Engineer: The target is TusB, a subunit of a sulfurtransferase complex from Gammaproteobacteria. Its sequence is: MSSFDTLHILNKSPEHPRAAQCLDLLSEGDALLLTENGVLLLSAGSLPAIGKVFALSPDVSARGVGNMVGNATLVGFGDMVSLSLQARRVISW

The starting design is a 67-residue minibinder: SEERYERMFREMFREIAESEDKEEGLEKYVKKHPEEFKEFVKEVLLSDNEKAKKIVLKIGEKMGLFN

Predicted starting complex, target first:
Amino acid sequence: MSSFDTLHILNKSPEHPRAAQCLDLLSEGDALLLTENGVLLLSAGSLPAIGKVFALSPDVSARGVGNMVGNATLVGFGDMVSLSLQARRVISW
Amino acid sequence: SEERYERMFREMFREIAESEDKEEGLEKYVKKHPEEFKEFVKEVLLSDNEKAKKIVLKIGEKMGLFN
Repeated sequence: MSSFDTLHILNKSPEHPRAAQCLDLLSEGDALLLTENGVLLLSAGSLPAIGKVFALSPDVSARGVGNMVGNATLVGFGDMVSLSLQARRVISW
Repeated sequence: SEERYERMFREMFREIAESEDKEEGLEKYVKKHPEEFKEFVKEVLLSDNEKAKKIVLKIGEKMGLFN
């Protein structure tokens, strides 16, 4: 089952207030997609325990955090769009 | 180019994310960029995402892109 209720898009670095707000709102049945500076959450070592976590592979590579992916799933640009279609709702942070 | 590829997908993503109806958002993108949408369809058809496949094929047929 890969259906999600809400796909949260986080493109802010971990120290940005929006990152904390995003993680606080993340609920069971949701997914988190890390893009741009949001992929730096991988290096912060505080990935959420609930929900599925995805990270946009080109952004991970550009920021050099590929060795810190952990349980997150790397996705390409096409998958980014496909995930947004799959979710019932999308919130961009 | 790689920059064009990135802009294509990020713009498509934005149209979907800004719309309350994701399919209407994608249709808005398709009206502006039908050839870029066809590139995306090819990628989706090679994926495991069955829900995305159904949606892109439905929209492509509705918009007359596959004939």

How does it sit on the target?

Analyst: The binder has four helices, but it finds no reliable placement on TusB, so no contacts can be assigned to it. All structures and outcomes here are computed rather than measured.

Engineer: Each round changes the parent, meaning the best binder so far. What does R10V/F13L do to the starting design?

Analyst: Predicted affinity falls. Helix 1 trades a positive charge and an aromatic ring for smaller aliphatic side chains. Neither version docks reliably, so contacts cannot explain the drop.

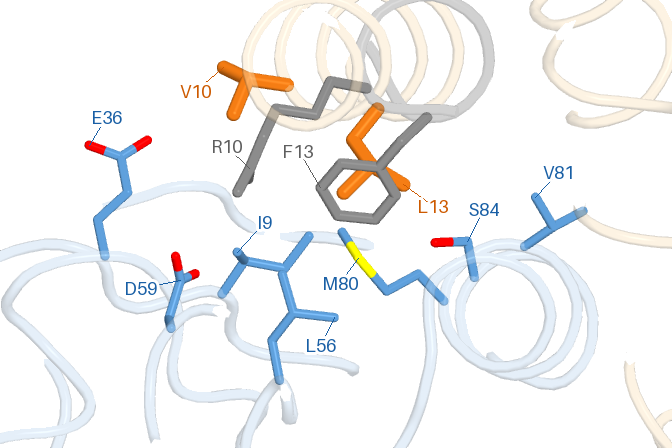
R10V/F13L is shown near target I9, M80, V81 and S84, with old side chains gray, new ones orange and target residues blue. The close-ups each come from a single predicted structure, whose polar contacts are dashed; the discussion ignores those that don't recur across predictions.

Engineer: And Y5F/E6Q, earlier in that helix?

Analyst: The pair is computed to be unfavorable. It removes a hydroxyl and a negative charge while roughly preserving both shapes, and the placement remains uncertain.

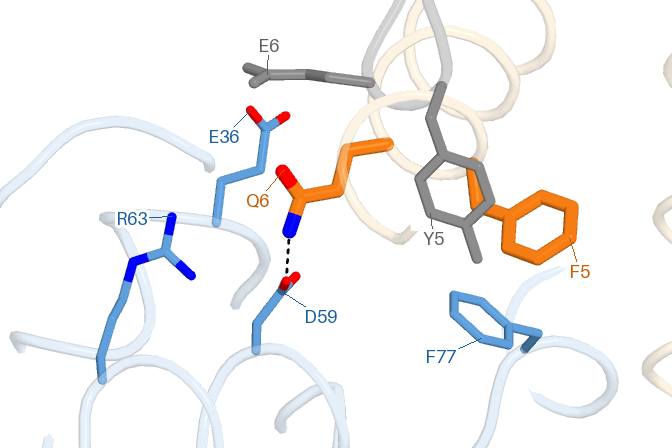
Y5F/E6Q is shown near target E36, D59, R63 and F77, with the old binder laid onto the new pose.

Engineer: What about F9W/R10I?

Analyst: Predicted affinity decreases. A larger ring beside a branched hydrocarbon gives helix 1 more nonpolar surface, but no definite site on the target.

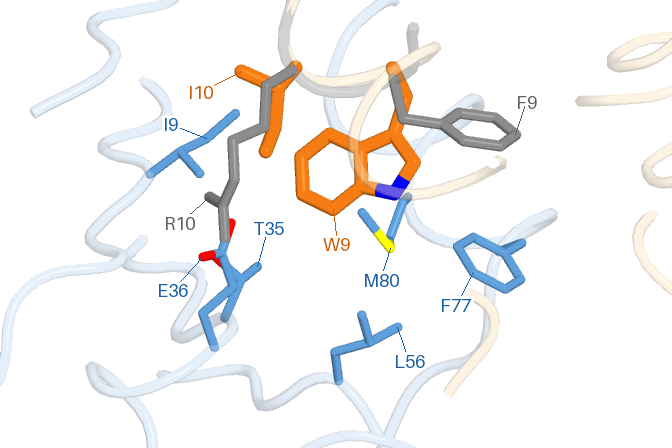
F9W/R10I appears near target I9, L56, F77 and M80, with the old binder overlaid on the new pose.

Engineer: How does K22E/F40W fare?

Analyst: It lowers predicted affinity. The changes reverse a charge in helix 2 and enlarge a ring in helix 3, and with no settled pose I cannot say which matters.

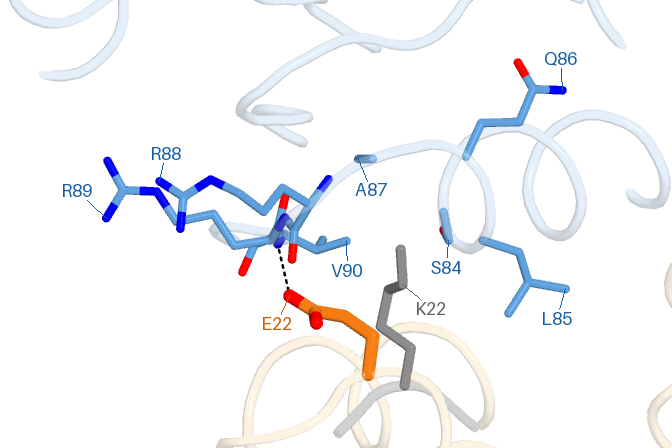
K22E is shown beside the target stretch from S84 to V90.

Engineer: Next is E6F/I16E, both in helix 1.

Analyst: Predicted affinity falls. The helix gains a ring near its start, and an acid replaces a hydrophobic residue farther along. The docking is still unresolved.

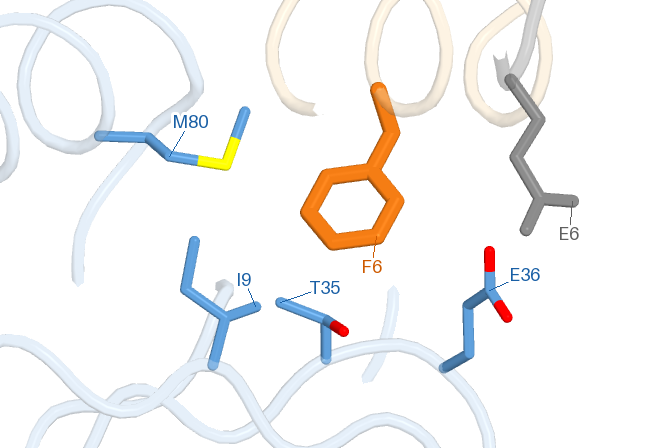
E6F appears near target I9, T35, E36 and M80, with the old binder superposed on the new pose.

Engineer: What happens with N49S/K51T?

Analyst: Predicted affinity is essentially unchanged, and the parent stays. Small hydroxyl side chains replace a loop amide and a helix 4 lysine without defining a pose.

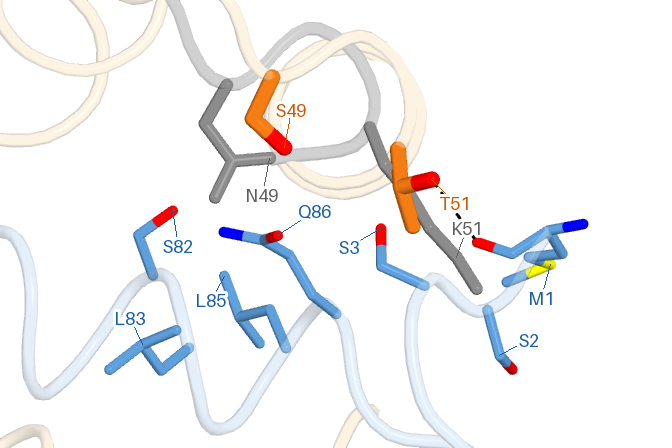
N49S/K51T is shown near target S2, S3, S82, L85 and Q86.

Engineer: And I16K/V56A?

Analyst: That is computed to be unfavorable. Helices 1 and 4 each lose a branched hydrophobic side chain, which might loosen the fold, though there is no dependable interface to interpret.

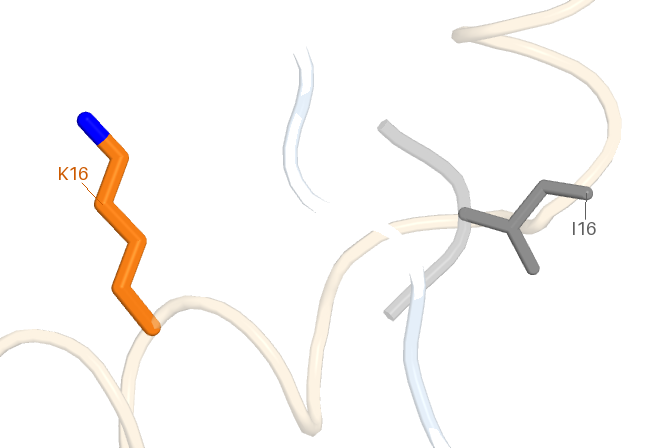
I16K is shown with the old binder laid onto the new pose and no target residue close enough to draw.

Engineer: What does F9S/I16H give?

Analyst: A decrease in predicted affinity. Two hydrophobic positions in helix 1 become more polar, possibly removing useful packing surface, but the binder's position remains in doubt.

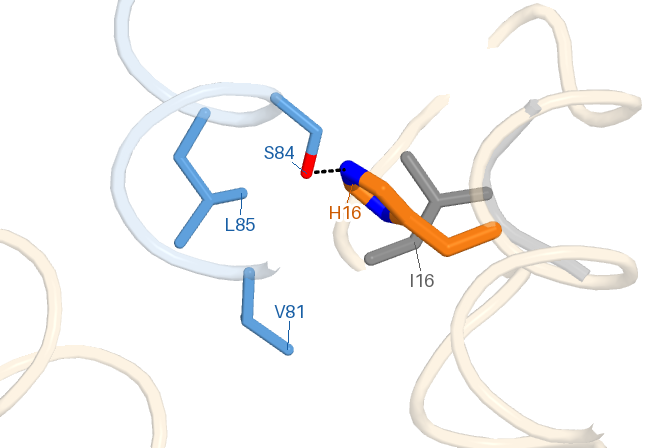
I16H appears beside target V81, S84 and L85.

Engineer: How about R10Q/K22L?

Analyst: Predicted affinity falls. Two positive charges give way to a neutral amide and a hydrocarbon, and no trustworthy contacts emerge to explain the result.

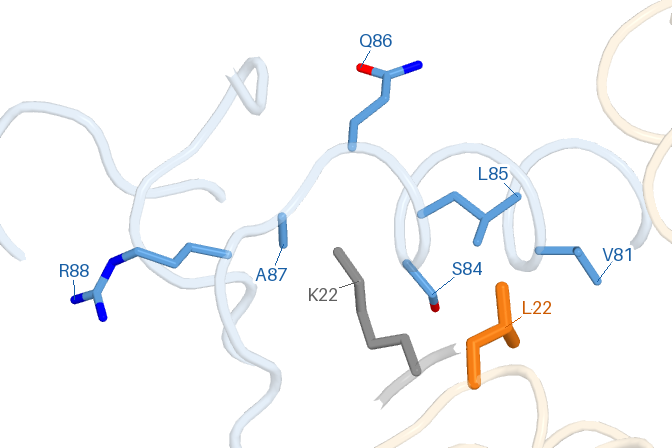
K22L is shown near target V81 and the stretch from S84 to R88.

Engineer: And F9L/N49Y?

Analyst: The combination is computed to be unfavorable. Helix 1 loses an aromatic ring and the loop gains one, with the binder still lacking a clear site.

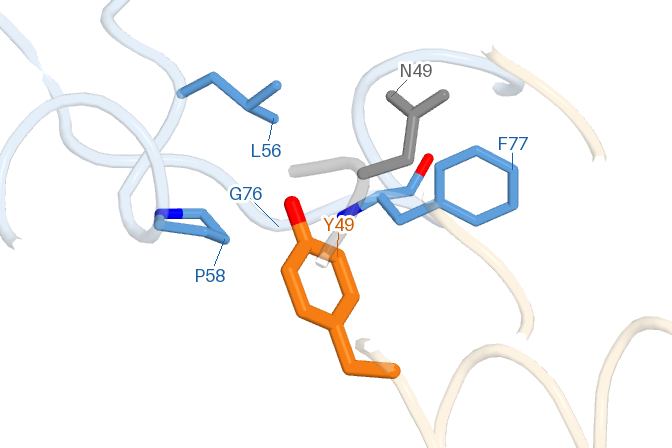
N49Y appears near target L56, P58, G76 and F77, with the old binder overlaid on the new pose.

Engineer: What comes of R10M/N49I?

Analyst: Predicted affinity decreases. Making these two polar positions hydrophobic does not settle the docking, and the starting design remains the parent.

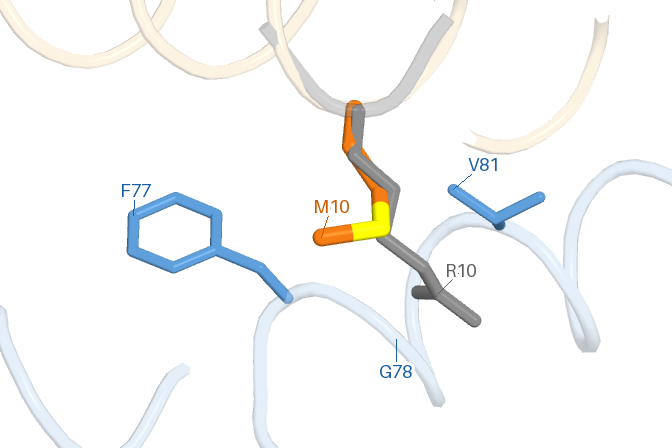
R10M is shown near target F77, G78 and V81, with the old binder superposed on the new pose.

Engineer: Next is F13H/V44S, in helices 1 and 3.

Analyst: Predicted affinity rises, and this becomes the parent. The binder now has a defined pose, in which H13 rests against target I9 and M80 and hydrogen-bonds to target S84. Histidine keeps a flat ring but adds nitrogens, which plausibly suits a site where a hydroxyl borders nonpolar side chains. Binder S44 makes no consistent target contact. That points toward H13, although this round does not separate the two changes.

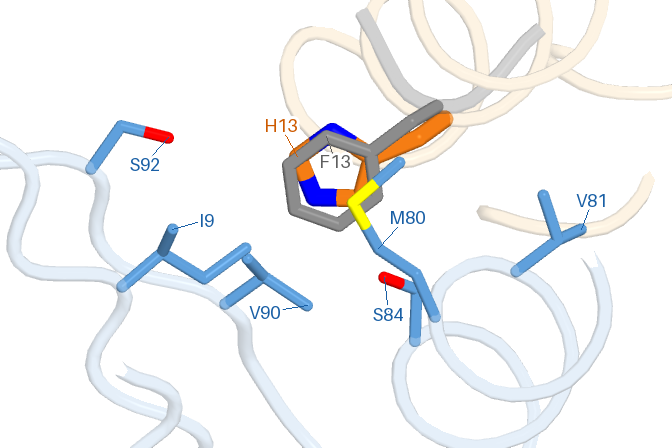
F13H is shown among target I9, M80, V81, S84, V90 and S92.

Engineer: What does A17I/S44V do on that parent?

Analyst: Predicted affinity increases greatly, and both changes carry forward. In helix 1, A17 lay against target V90, whereas I17 only grazes target S84, V90 and S92. The restored V44 brushes target S82, so serine there was not needed for a defined pose.

Elsewhere, binder H13 exchanges its contact with target I9 for one with V81, and binder K51 comes against target Q86. Binder E6 also loses a close approach to the like-charged target D59. The light contacts of the new side chains hardly explain so large a gain, so I infer that the binder shifts into a better fit with less repulsion.

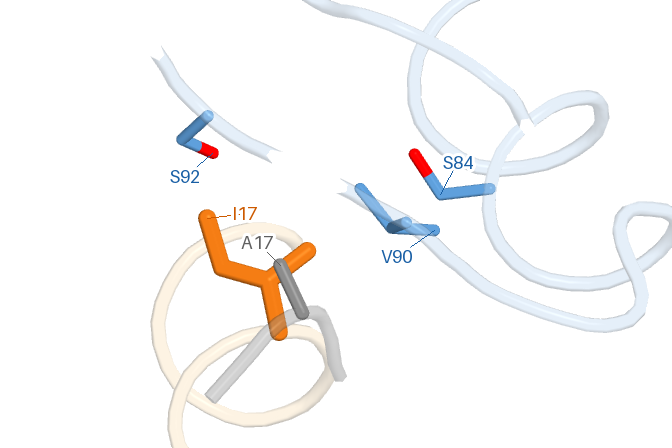
A17I appears beside target S84, V90 and S92.

Engineer: How does K51R/I55A fare in helix 4?

Analyst: Predicted affinity falls sharply. Binder K51 lies against target Q86 and hydrogen-bonds to its backbone. Arginine keeps both interactions, adding a hydrogen bond to target S3 and contact with L85. Alanine, however, loses the packing that binder I55 made with target L85. Losing that hydrophobic cover may outweigh what arginine adds, though arginine could carry a cost of its own.

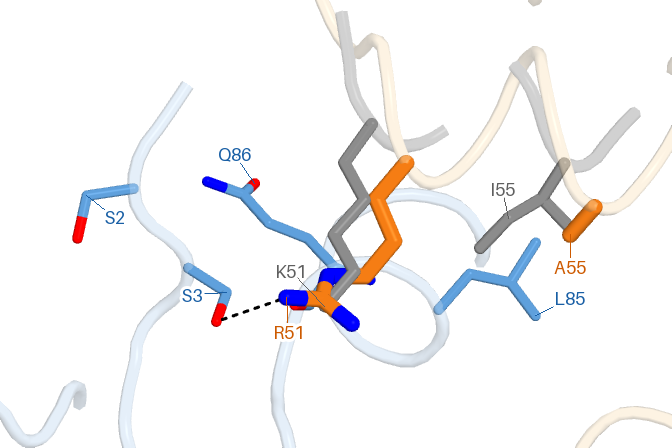
K51R/I55A is shown with target S2, S3, L85 and Q86.

Engineer: And E6D/K51L?

Analyst: It is computed to be strongly unfavorable. The shorter acid at binder position 6 still meets target F77. L51 still touches target Q86, but has no amine to bond to its backbone, and binder N49 loses its own hydrogen bond to Q86 too. The loss of these polar links is the likelier cause, although E6D cannot be cleared.

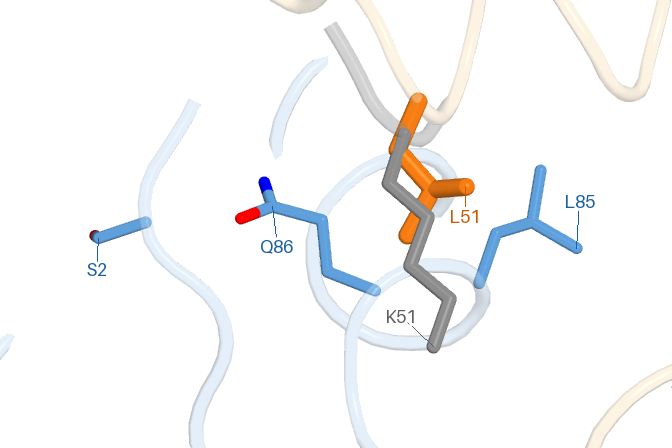
K51L appears near target S2, L85 and Q86.

Engineer: What about F9W/R10Q?

Analyst: Predicted affinity decreases, so the parent stays. Binder F9 spans target F77, G78 and V81, while tryptophan keeps F77 and G78 but loses V81. Binder F40 also comes away from target G78. Glutamine at position 10 meets target F77 as arginine did. Glycine lets a partner helix approach closely, and the bulkier ring may interfere with that approach.

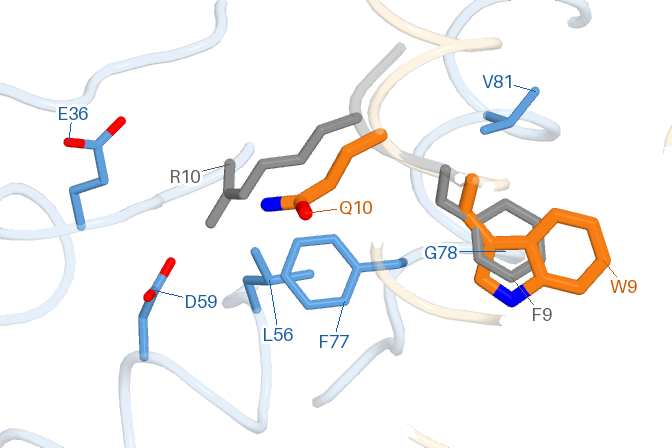
F9W/R10Q is shown with target F77, G78 and V81, alongside E36, L56 and D59.

Engineer: What happens with F9L/V30A?

Analyst: The pair is computed to be favorable and becomes the parent. L9 reaches the same target residues as phenylalanine, F77, G78 and V81, with less bulk. Position 30, in helix 2, has no lasting target contact as either valine or alanine. Binder K22 loses a hydrogen bond to the backbone of target L85, and binder F40 loses contact with L85, so the contacts do not explain the gain.

The smaller side chains may let the helices settle differently. Still, F9L lowered predicted affinity when paired with N49Y in the starting design, so leucine cannot take the credit alone.

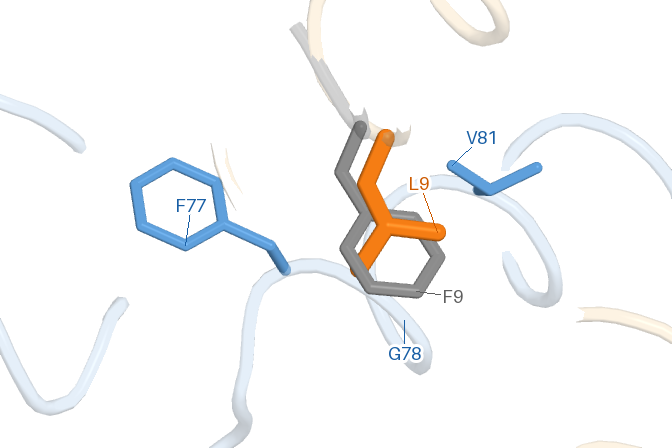
F9L appears against target F77, G78 and V81.

Engineer: Next is H13F/E43L.

Analyst: Predicted affinity falls steeply. Binder H13 sits against target M80 and V81 and bonds to S84. Phenylalanine touches all of these, plus target I9, but cannot make the hydrogen bond. In helix 3, L43 removes the acid near target D79 and only skims G78.

Other contacts change too. Binder F40 leaves target G78, binder N49 loses its bond to target Q86, and binder A52 moves from target S82 to L85. The lost hydrogen bonds and altered seating seem to cost more than relieving the repulsion returns.

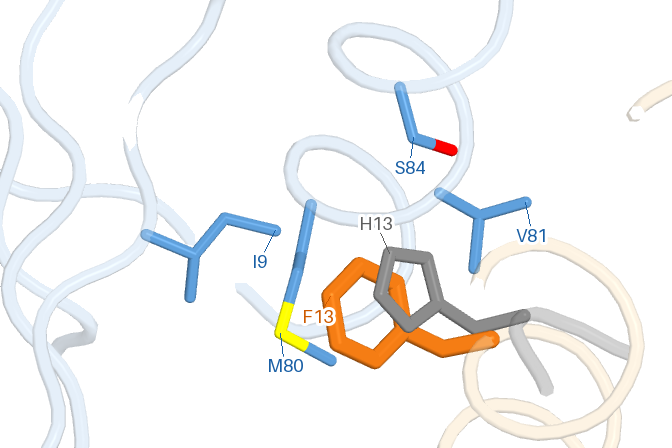
H13F is shown among target I9, M80, V81 and S84.

Engineer: And R10Y/H13M?

Analyst: There is a large decrease in predicted affinity, and the binder no longer docks reliably. In the parent, R10 lies against target F77, while H13 combines packing with its bond to target S84. Methionine offers neither histidine's ring nor its nitrogens, which may be the trouble, but tyrosine at position 10 could also disturb the fit.

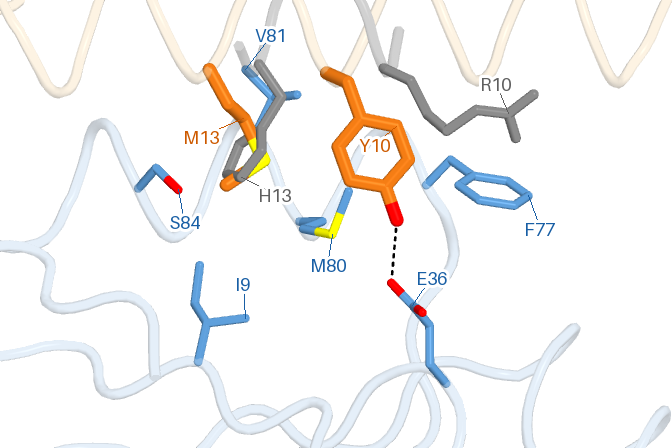
R10Y/H13M appears near target I9, E36, F77, M80, V81 and S84.

Engineer: Which design is best overall?

Analyst: The one carrying F9L/F13H/A17I/V30A, with position 44 back at its original valine. Its predicted affinity is far above the start's, and its interface is modelled with confidence. Its sequence is: SEERYERMLREMHREIIESEDKEEGLEKYAKKHPEEFKEFVKEVLLSDNEKAKKIVLKIGEKMGLFN

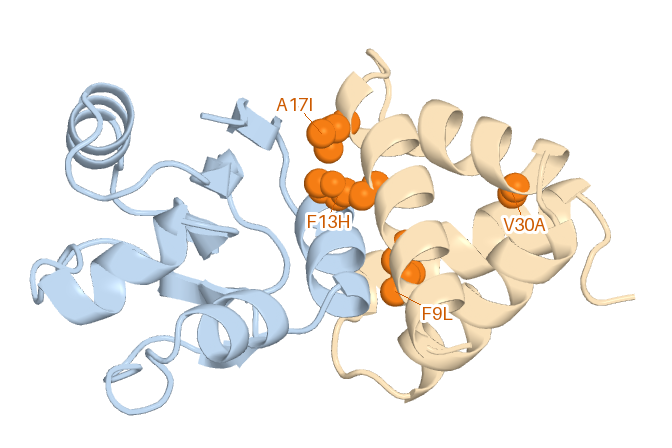
The whole final complex is shown with the target pale blue, the binder pale orange and the F9L/F13H/A17I/V30A side chains as orange spheres.

Engineer: So what does this target want from a binder?

Analyst: The predictions favor covering the target helix from F77 to Q86 with nonpolar packing and a few well-placed hydrogen bonds. On binder helix 1, E6 and R10 lie against target F77, a medium-sized hydrophobic L9 spans F77, G78 and V81, and M12 meets V81. Binder F40 covers target G78 and V81, the small A52 fits against target S82, and the aliphatic I16, L26 and I55 surround target L85.

For the polar links, the predictions favor histidine at binder position 13 for target S84, and an amide at 49 and lysine at 51 for target Q86. Binder K22 adds bonds to the backbone of target A87 and R88. Binder I17, A30 and V44 accompany gains despite little or no direct contact.

Because the changes came in pairs, each single preference is an inference. With that limit, the predictions argue against a purely nonpolar side chain at binder position 13, tryptophan at 9, leucine at 51 and alanine at 55. They favor keeping target L85 covered while preserving the hydrogen bonds to S84 and Q86 on either side of it.